Q: What surface of the target does the binder cover?

A: The target is a GCN5-related N-acetyl transferase from Bifidobacterium. The binder, a nanobody, lies along its N-terminal strand and against a neighboring helix. All structures here are models, and whether a swap strengthens, weakens or preserves binding is computed, not measured.

Q: These are the sequences, each numbered sequentially rather than by an antibody scheme.

Target: MAVHLLAFDGNRAVATCRFYADPDHSDQPGRYVIARLAVLPDAQGRGIGSQLLADAERRIAHSGGTIAAVHSENDHYKFYERRGYQLTDELYDDGRHGWLIKALI

Starting nanobody: QVQLVESGGGLVQAGGSLRLSCAVSGRTFSDLAFGWFRQAPGKEREFVAGIEWTGFIRYVADSAKGRFTISRDNAKNSVYLQMDSLKPEDTALYYCAAAKRGSYYALYLAGDYDYWGQGTQVTVSS

The predicted pose of the binder on its target:
Amino acid sequence: MAVHLLAFDGNRAVATCRFYADPDHSDQPGRYVIARLAVLPDAQGRGIGSQLLADAERRIAHSGGTIAAVHSENDHYKFYERRGYQLTDELYDDGRHGWLIKALI
Amino acid sequence: QVQLVESGGGLVQAGGSLRLSCAVSGRTFSDLAFGWFRQAPGKEREFVAGIEWTGFIRYVADSAKGRFTISRDNAKNSVYLQMDSLKPEDTALYYCAAAKRGSYYALYLAGDYDYWGQGTQVTVSS
Repeated sequence: MAVHLLAFDGNRAVATCRFYADPDHSDQPGRYVIARLAVLPDAQGRGIGSQLLADAERRIAHSGGTIAAVHSENDHYKFYERRGYQLTDELYDDGRHGWLIKALI
Repeated sequence: QVQLVESGGGLVQAGGSLRLSCAVSGRTFSDLAFGWFRQAPGKEREFVAGIEWTGFIRYVADSAKGRFTISRDNAKNSVYLQMDSLKPEDTALYYCAAAKRGSYYALYLAGDYDYWGQGTQVTVSS
């Protein structure tokens, strides 16, 4: 089951993501996927995306999750790497997208 | 010590809308996060939506995404669930729940909530 997060500026939803337990990586128990992180263009540059990502990580950790995973386009790897994610060897389309993971405390 | 009283339930036809309210007393409203849960006959209670104490981040179950919106009004000490595009599958007893500030609990798990209301019935006919 997925849980959707929405960040609001006043009454306006300006960012979203979702998370769910990863059914496809049974060799990595406690792995959750954080997916579809997006911030509206006029709300970018305010740290909202990183706040939403961090909130998802905290919720996952509280529910017993130990690994957060994201599937990202390569032009966003740096965003996740700055936030403690590491690129894995699960790369696709000549490395144009792939999985990054972060161990959760 | 916190009291939660739900209202606004009723009978509505599929495709219709309802707005549930949850009146909160007994503790400083701004120190609480809130959630809505529902339970249909013969099913386990399930998460619907949640809202943290500032209202900055809100959580929605996959089944309610795009249809239900949780909100809070600090001036009225009230929490709302706006339910649009209702389906017969939404028929359930809806509960308001509250959790204390300062916890970063998951808030989509019923066990994270300290206080519960008695529920309000929503019935969606086809």

How do they meet?

A: Binder residues Phe56, Arg58, Val60 and Asp62, running from CDR2 into the framework, pair backbone to backbone with target Phe8, Leu6, His4 and Ala2. CDR3 sits by the helix, around target Arg59, His62 and Ser63. This design is the first baseline, and any mutant that beats the baseline replaces it.

Q: What do Gly55Pro, Ile57Val and Ala106Gly together do to binding?

A: Predicted binding becomes much weaker, with no reliable pose. In the baseline, binder Ile57 rests against target Leu5, Leu52 and Asp55, and Ala106 against target His62. Shortening both may remove packing, while proline could strain CDR2, but the effects cannot be separated.

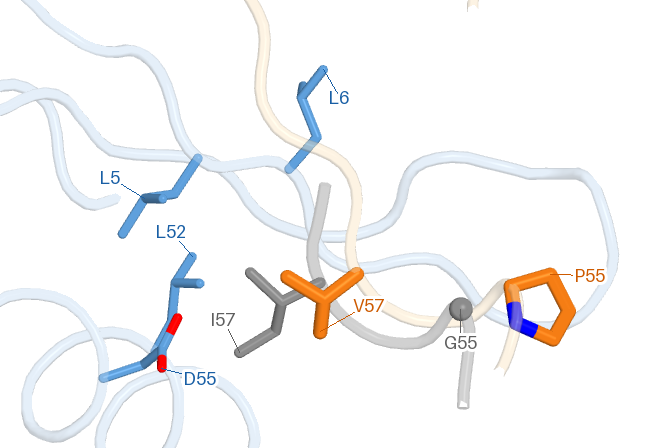
Ile57Val and Gly55Pro near target Leu5, Leu52 and Asp55, with old side chains gray, new ones orange and target residues blue. Dashes in these pictures mark polar contacts in a single prediction; the text follows the consensus of the predictions, so the two can differ.

Q: How does Tyr105Asn, in CDR3, compare with the baseline?

A: It probably outperforms it, and becomes the new baseline. Asparagine keeps the backbone hydrogen bond to target Arg59, adds one to target His62 and packs against that histidine. The smaller side chain may let the loop settle closer to the helix.

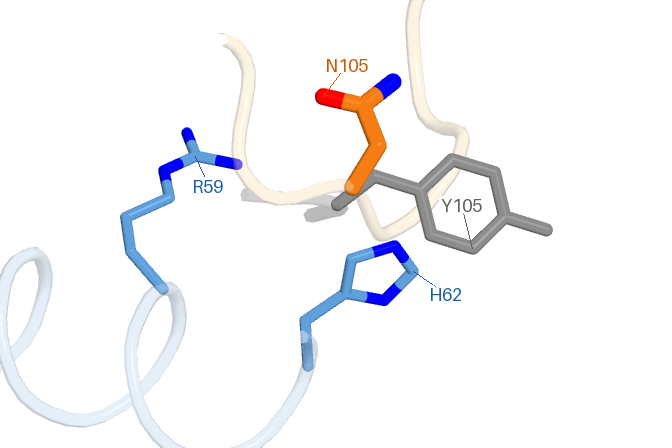
Tyr105Asn beside target Arg59 and His62.

Q: Claim: the Arg58Lys, Ala106Ile, Asp112Tyr mutant is a better binder. Do you agree?

A: No, it is predicted to bind far worse, and it cannot be placed with confidence. Binder Arg58 normally lies against target Phe8, and Asp112 hydrogen-bonds to target His62. Both side chains change, while a branched isoleucine may crowd the helix at binder position 106. Any of these could be responsible.

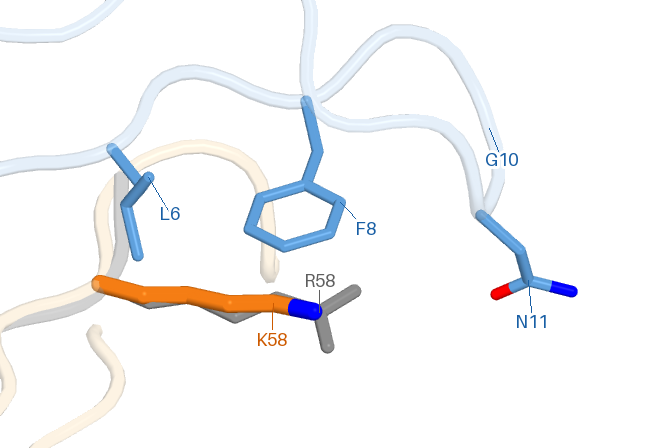
Arg58Lys, overlaid on the baseline pose, near target Leu6 and Phe8.

Q: Is combining Tyr59Phe, Tyr104Val and Leu107Gly neutral for binding?

A: No, it is predicted to be beneficial, and all three carry forward. Binder Phe59 gives up tyrosine's hydrogen bonds to target Asp55 and Arg59 but still packs against target Val3, Leu5 and Arg59, so the hydroxyl appears dispensable. In CDR3, Val104 leans on target His62 instead of target Arg58, and Gly107 grazes target Arg59. The backbone bond to that arginine passes from binder Asn105 to Ala106, suggesting that the loop shifts. No single swap can take the credit.

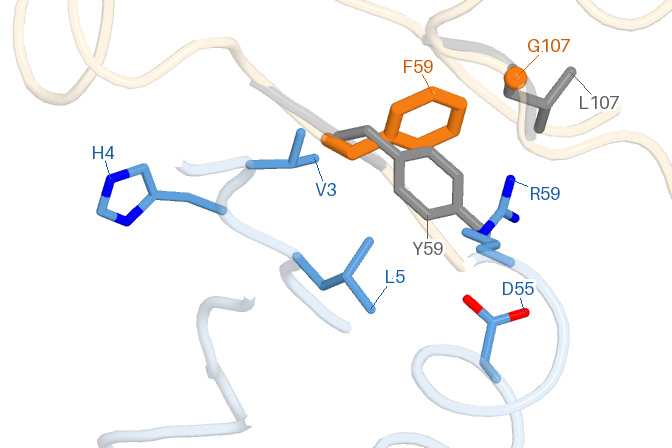
Tyr59Phe and Leu107Gly with target Val3, Leu5, Asp55 and Arg59.

Q: Is the mutant with Gly55Tyr, Phe59Thr and Ser103Asp a stronger binder than the baseline, or a weaker one?

A: A much weaker one, by prediction. Binder Thr59 still touches target Val3 and Leu5 but no longer reaches target Arg59. Binder Tyr55 finds target Gly10, and position 103 has no lasting contact either way. Losing a ring that spans strand and helix is a plausible cause.

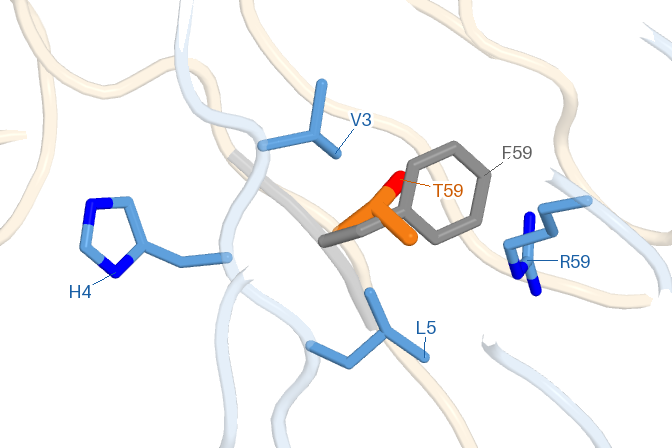
Phe59Thr among target Val3, Leu5 and Arg59.

Q: What happens to binding with Glu52Tyr, Ile57Leu and Asn105Gln?

A: It is expected to weaken sharply, and no dependable pose emerges. Tyrosine removes the salt bridge from binder Glu52 to target Arg59. Leucine reshapes the side chain at binder position 57, which now sits against target Ala7 and Asp55. Binder Asn105 only brushes the helix in this baseline, so the CDR2 swaps are the more obvious suspects.

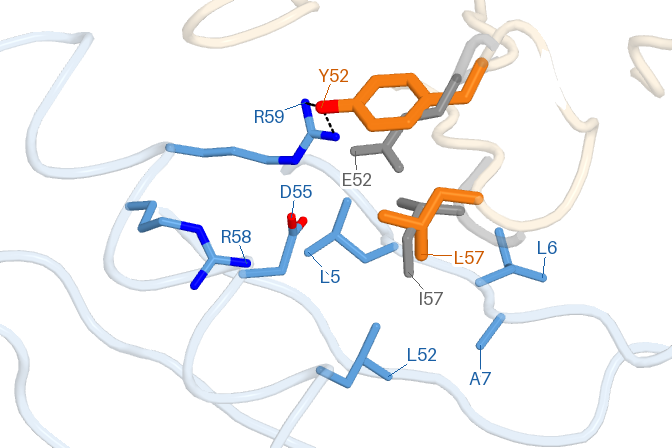
Ile57Leu and Glu52Tyr near target Ala7, Asp55 and Arg59.

Q: How do you rate Glu52Leu, Phe56Ile and Ser103Asp against the baseline?

A: The mutant probably falls far short. Binder Leu52 cannot form the salt bridge and hardly reaches target Arg59. Binder Ile56 keeps the backbone bond to target Phe8 but loses the ring's packing on target Ala7 and Gln51, while Asp103 makes no stable contact. Other contacts with the helix also fall away, so the cost may be shared.

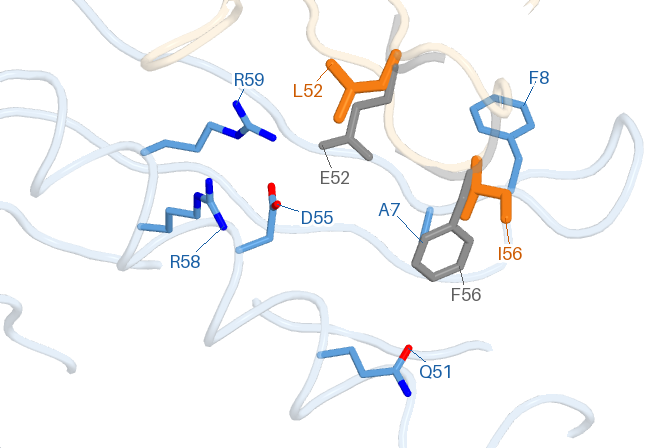
Phe56Ile and Glu52Leu with target Ala7, Phe8, Gln51 and Arg59.

Q: Suppose I claim that Glu52Lys alone makes a better binder.

A: I disagree: predicted binding is far worse. Binder Glu52 pairs with target Arg59 while sitting near the like-charged target Asp55. Lysine reverses this, pairing with Asp55 but facing the positive target Arg58 and Arg59, and binder Val104 loses its contact with target His62. The arginines seem to dominate here, consistent with the poor showing of both mutants with an uncharged residue at this position.

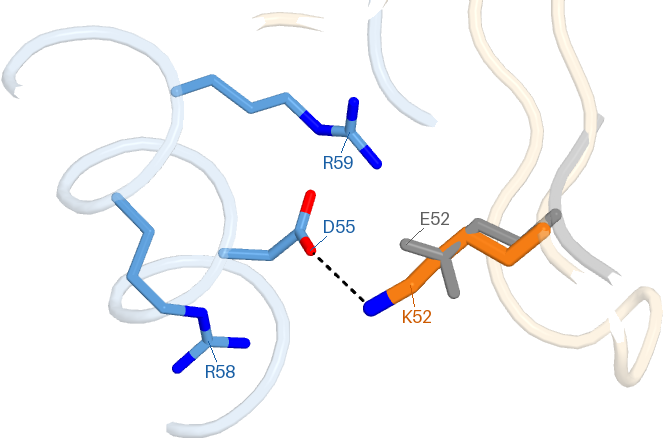
Glu52Lys beside target Asp55, Arg58 and Arg59.

Q: Is Phe59Lys a neutral swap?

A: No, it is computed to be highly detrimental, leaving no trustworthy pose. The binder's ring covers the hydrophobic target Val3 and Leu5 and lies against target Arg59. Lysine would bring a positive charge to that greasy patch, next to the arginine. Together with the threonine mutant, this suggests a need for an aromatic ring.

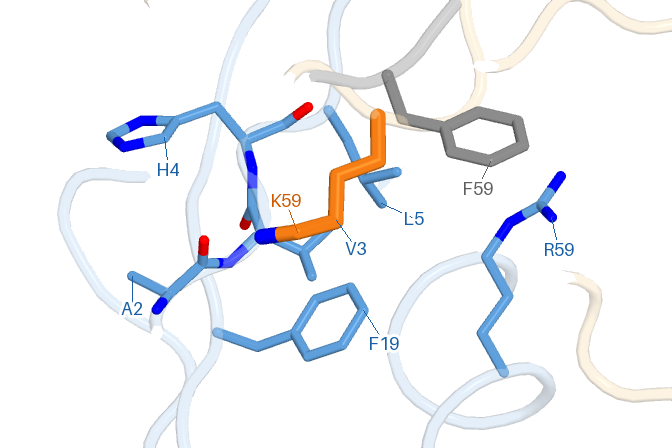
Phe59Lys, overlaid on the baseline pose, near target Val3, Leu5 and Arg59.

Q: Which describes the Asn105Leu, Tyr108Asp, Leu109Trp mutant, stronger or weaker?

A: Far weaker, in the predictions. Binder Tyr108 packs against target Val3, Phe19 and Ser63 and hydrogen-bonds to the serine, whereas aspartate retains only Val3. Binder Trp109 loses leucine's contact with Ser63, though Leu105 gains a hold on target Arg59. A charge at the hydrophobic patch by Val3 and Phe19 may be costly, but it is not tested alone.

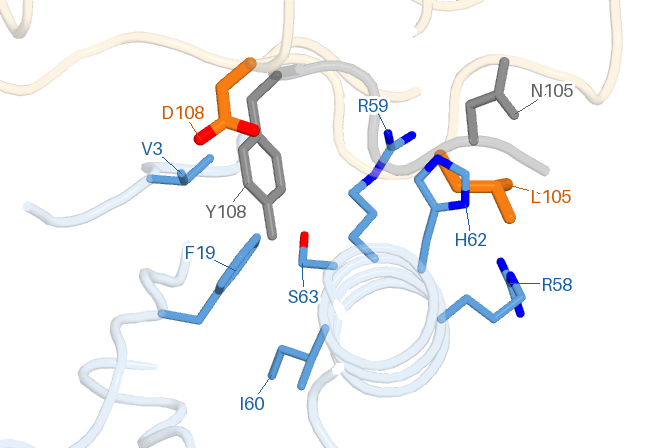
Tyr108Asp and Asn105Leu with target Val3, Phe19, Arg59 and Ser63.

Q: What consequence do Ala33Gly, Ala106Ser and Tyr108Leu have for binding?

A: Modelled binding becomes stronger, and this mutant takes over as the baseline. Binder Ser106 keeps the backbone bond to target Arg59 and packs against Arg59 and His62 rather than Ser63. Binder Leu108 still covers target Val3 and Phe19 without the hydrogen bond to Ser63, so hydrophobic contact seems sufficient there. Position 33, in CDR1, has no regular contact before or after. Which swap brings the gain is unresolved.

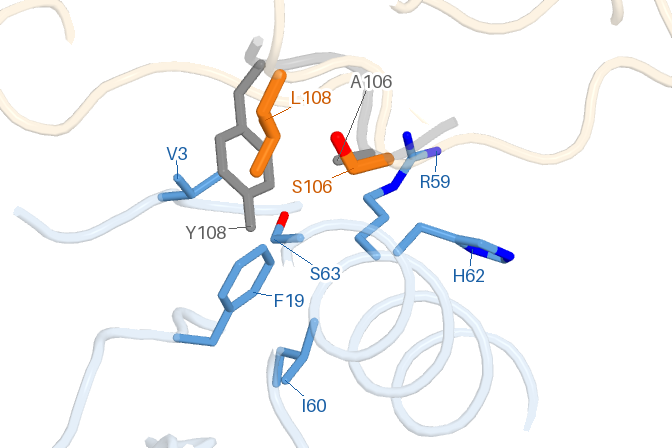
Tyr108Leu and Ala106Ser with target Val3, Phe19, Arg59 and His62.

Q: How do Arg58Ile, Ser106Gly and Leu108Phe measure up to the baseline?

A: Together they probably underperform it by a wide margin. Binder Gly106 loses the backbone bond to target Arg59 and only skims the helix. Yet binder Ile58 keeps the strand pairing and adds packing on target Leu6, and Phe108 adds target Ser63. The loosened grip at position 106 may outweigh these additions.

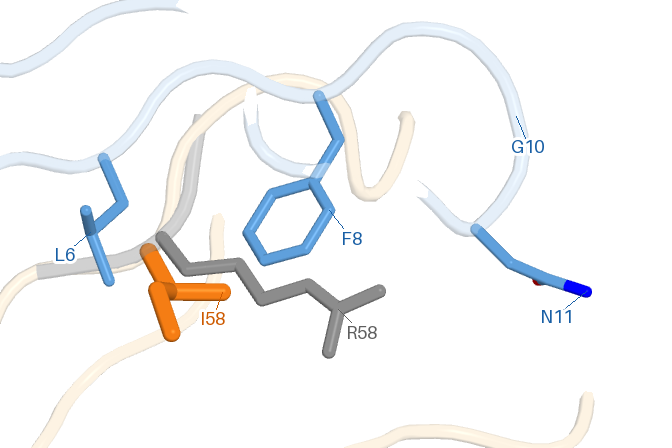
Arg58Ile beside target Leu6 and Phe8.

Q: Claim: Phe56Leu, Ile57Met and Ser106Tyr improve the binder. Agree or disagree?

A: Disagree; the expected binding is much worse. Binder Leu56 keeps its backbone bond but, like isoleucine earlier, loses target Ala7 and Gln51. Binder Met57 additionally reaches target Leu52, while Tyr106 holds target Arg59 but lets go of His62. The lost packing at positions 56 and 106 could explain the drop.

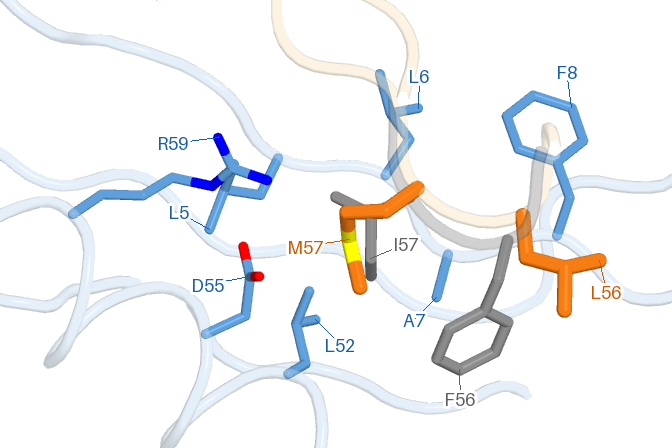
Ile57Met and Phe56Leu near target Ala7, Phe8, Leu52 and Asp55.

Q: Is Ser106Asn neutral as far as binding goes?

A: No, it is predicted to be detrimental. Asparagine keeps serine's contacts with target Arg59 and His62 and even adds a hydrogen bond to target Ser63, so the contacts do not explain the loss. Space may be tight here, and an extra hydrogen bond does not guarantee a gain.

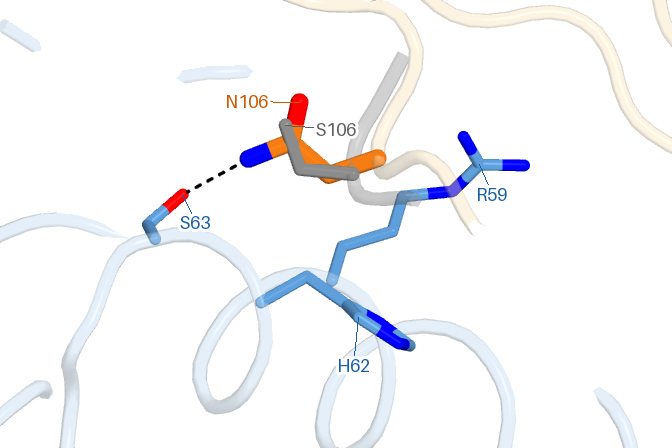
Ser106Asn with target Arg59, His62 and Ser63.

Q: Do Phe56Trp, Asn105Gln and Ser106Gln give a stronger binder or a weaker one?

A: A much weaker one, as modelled. Binder Trp56 keeps target Ala7 but loses Gln51. Binder Gln105 gains packing and a backbone bond with target His62, but Gln106 retains only its backbone bond to target Arg59, and Leu108 loses target Phe19. The larger side chains may disturb the fit.

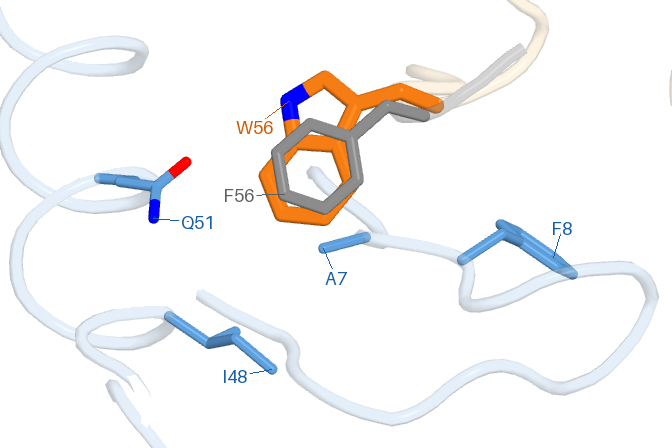
Phe56Trp near target Ala7, Phe8 and Gln51.

Q: How does binding respond to Arg58Val, Phe59Tyr and Gly107Asp?

A: The prediction is far weaker binding, without a credible pose. Valine shortens the binder side chain lying on target Phe8, and aspartate adds bulk and charge where glycine just brushes target Arg59. Binder Tyr59 is accommodated in the starting design, so the other two swaps seem likelier causes.

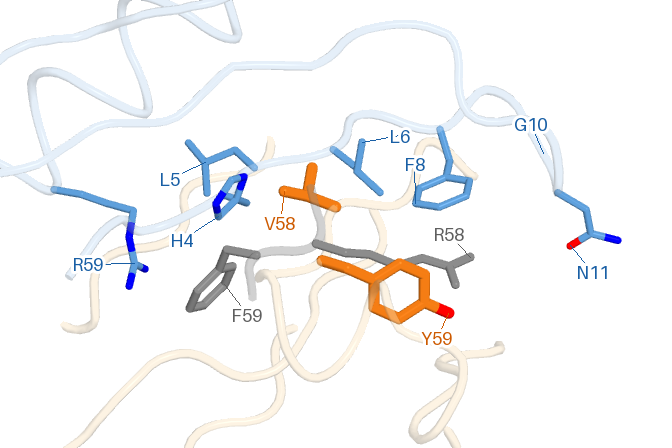
Phe59Tyr and Arg58Val near target Leu5, Leu6, Phe8 and Arg59.

Q: Which design is best overall?

A: The one carrying Ala33Gly, Tyr59Phe, Tyr104Val, Tyr105Asn, Ala106Ser, Leu107Gly and Tyr108Leu. It is predicted to bind far better than the start, with a confidently modelled interface.

Final nanobody: QVQLVESGGGLVQAGGSLRLSCAVSGRTFSDLGFGWFRQAPGKEREFVAGIEWTGFIRFVADSAKGRFTISRDNAKNSVYLQMDSLKPEDTALYYCAAAKRGSVNSGLLAGDYDYWGQGTQVTVSS

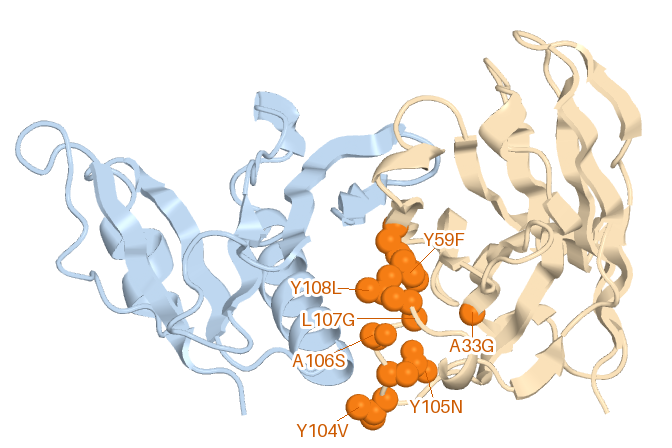
The final complex, with the target pale blue, the binder pale orange and side chains that differ from the start as orange spheres.

Q: What does this target want from a binder?

A: The predictions favor backbone pairing along the target's N-terminal strand through binder positions 56, 58, 60 and 62. The clearest side-chain preferences are an acid at binder position 52, facing target Arg59, and an aromatic ring at 59, against target Leu5 and Arg59. Lysine is strongly disfavored at both. Binder Phe56, Ile57 and Arg58 look worth keeping, though they only ever change alongside other swaps.

In CDR3, the predictions favor compact residues against the helix: valine at 104, asparagine at 105, serine at 106 and glycine at 107. Of these, only the choices at 105 and 106 have support from single swaps. Position 108 seems to need a hydrophobic side chain for target Val3 and Phe19. The models argue against a charge there, against either glycine or larger residues in place of binder Ser106, and against choosing a swap merely because it adds contacts.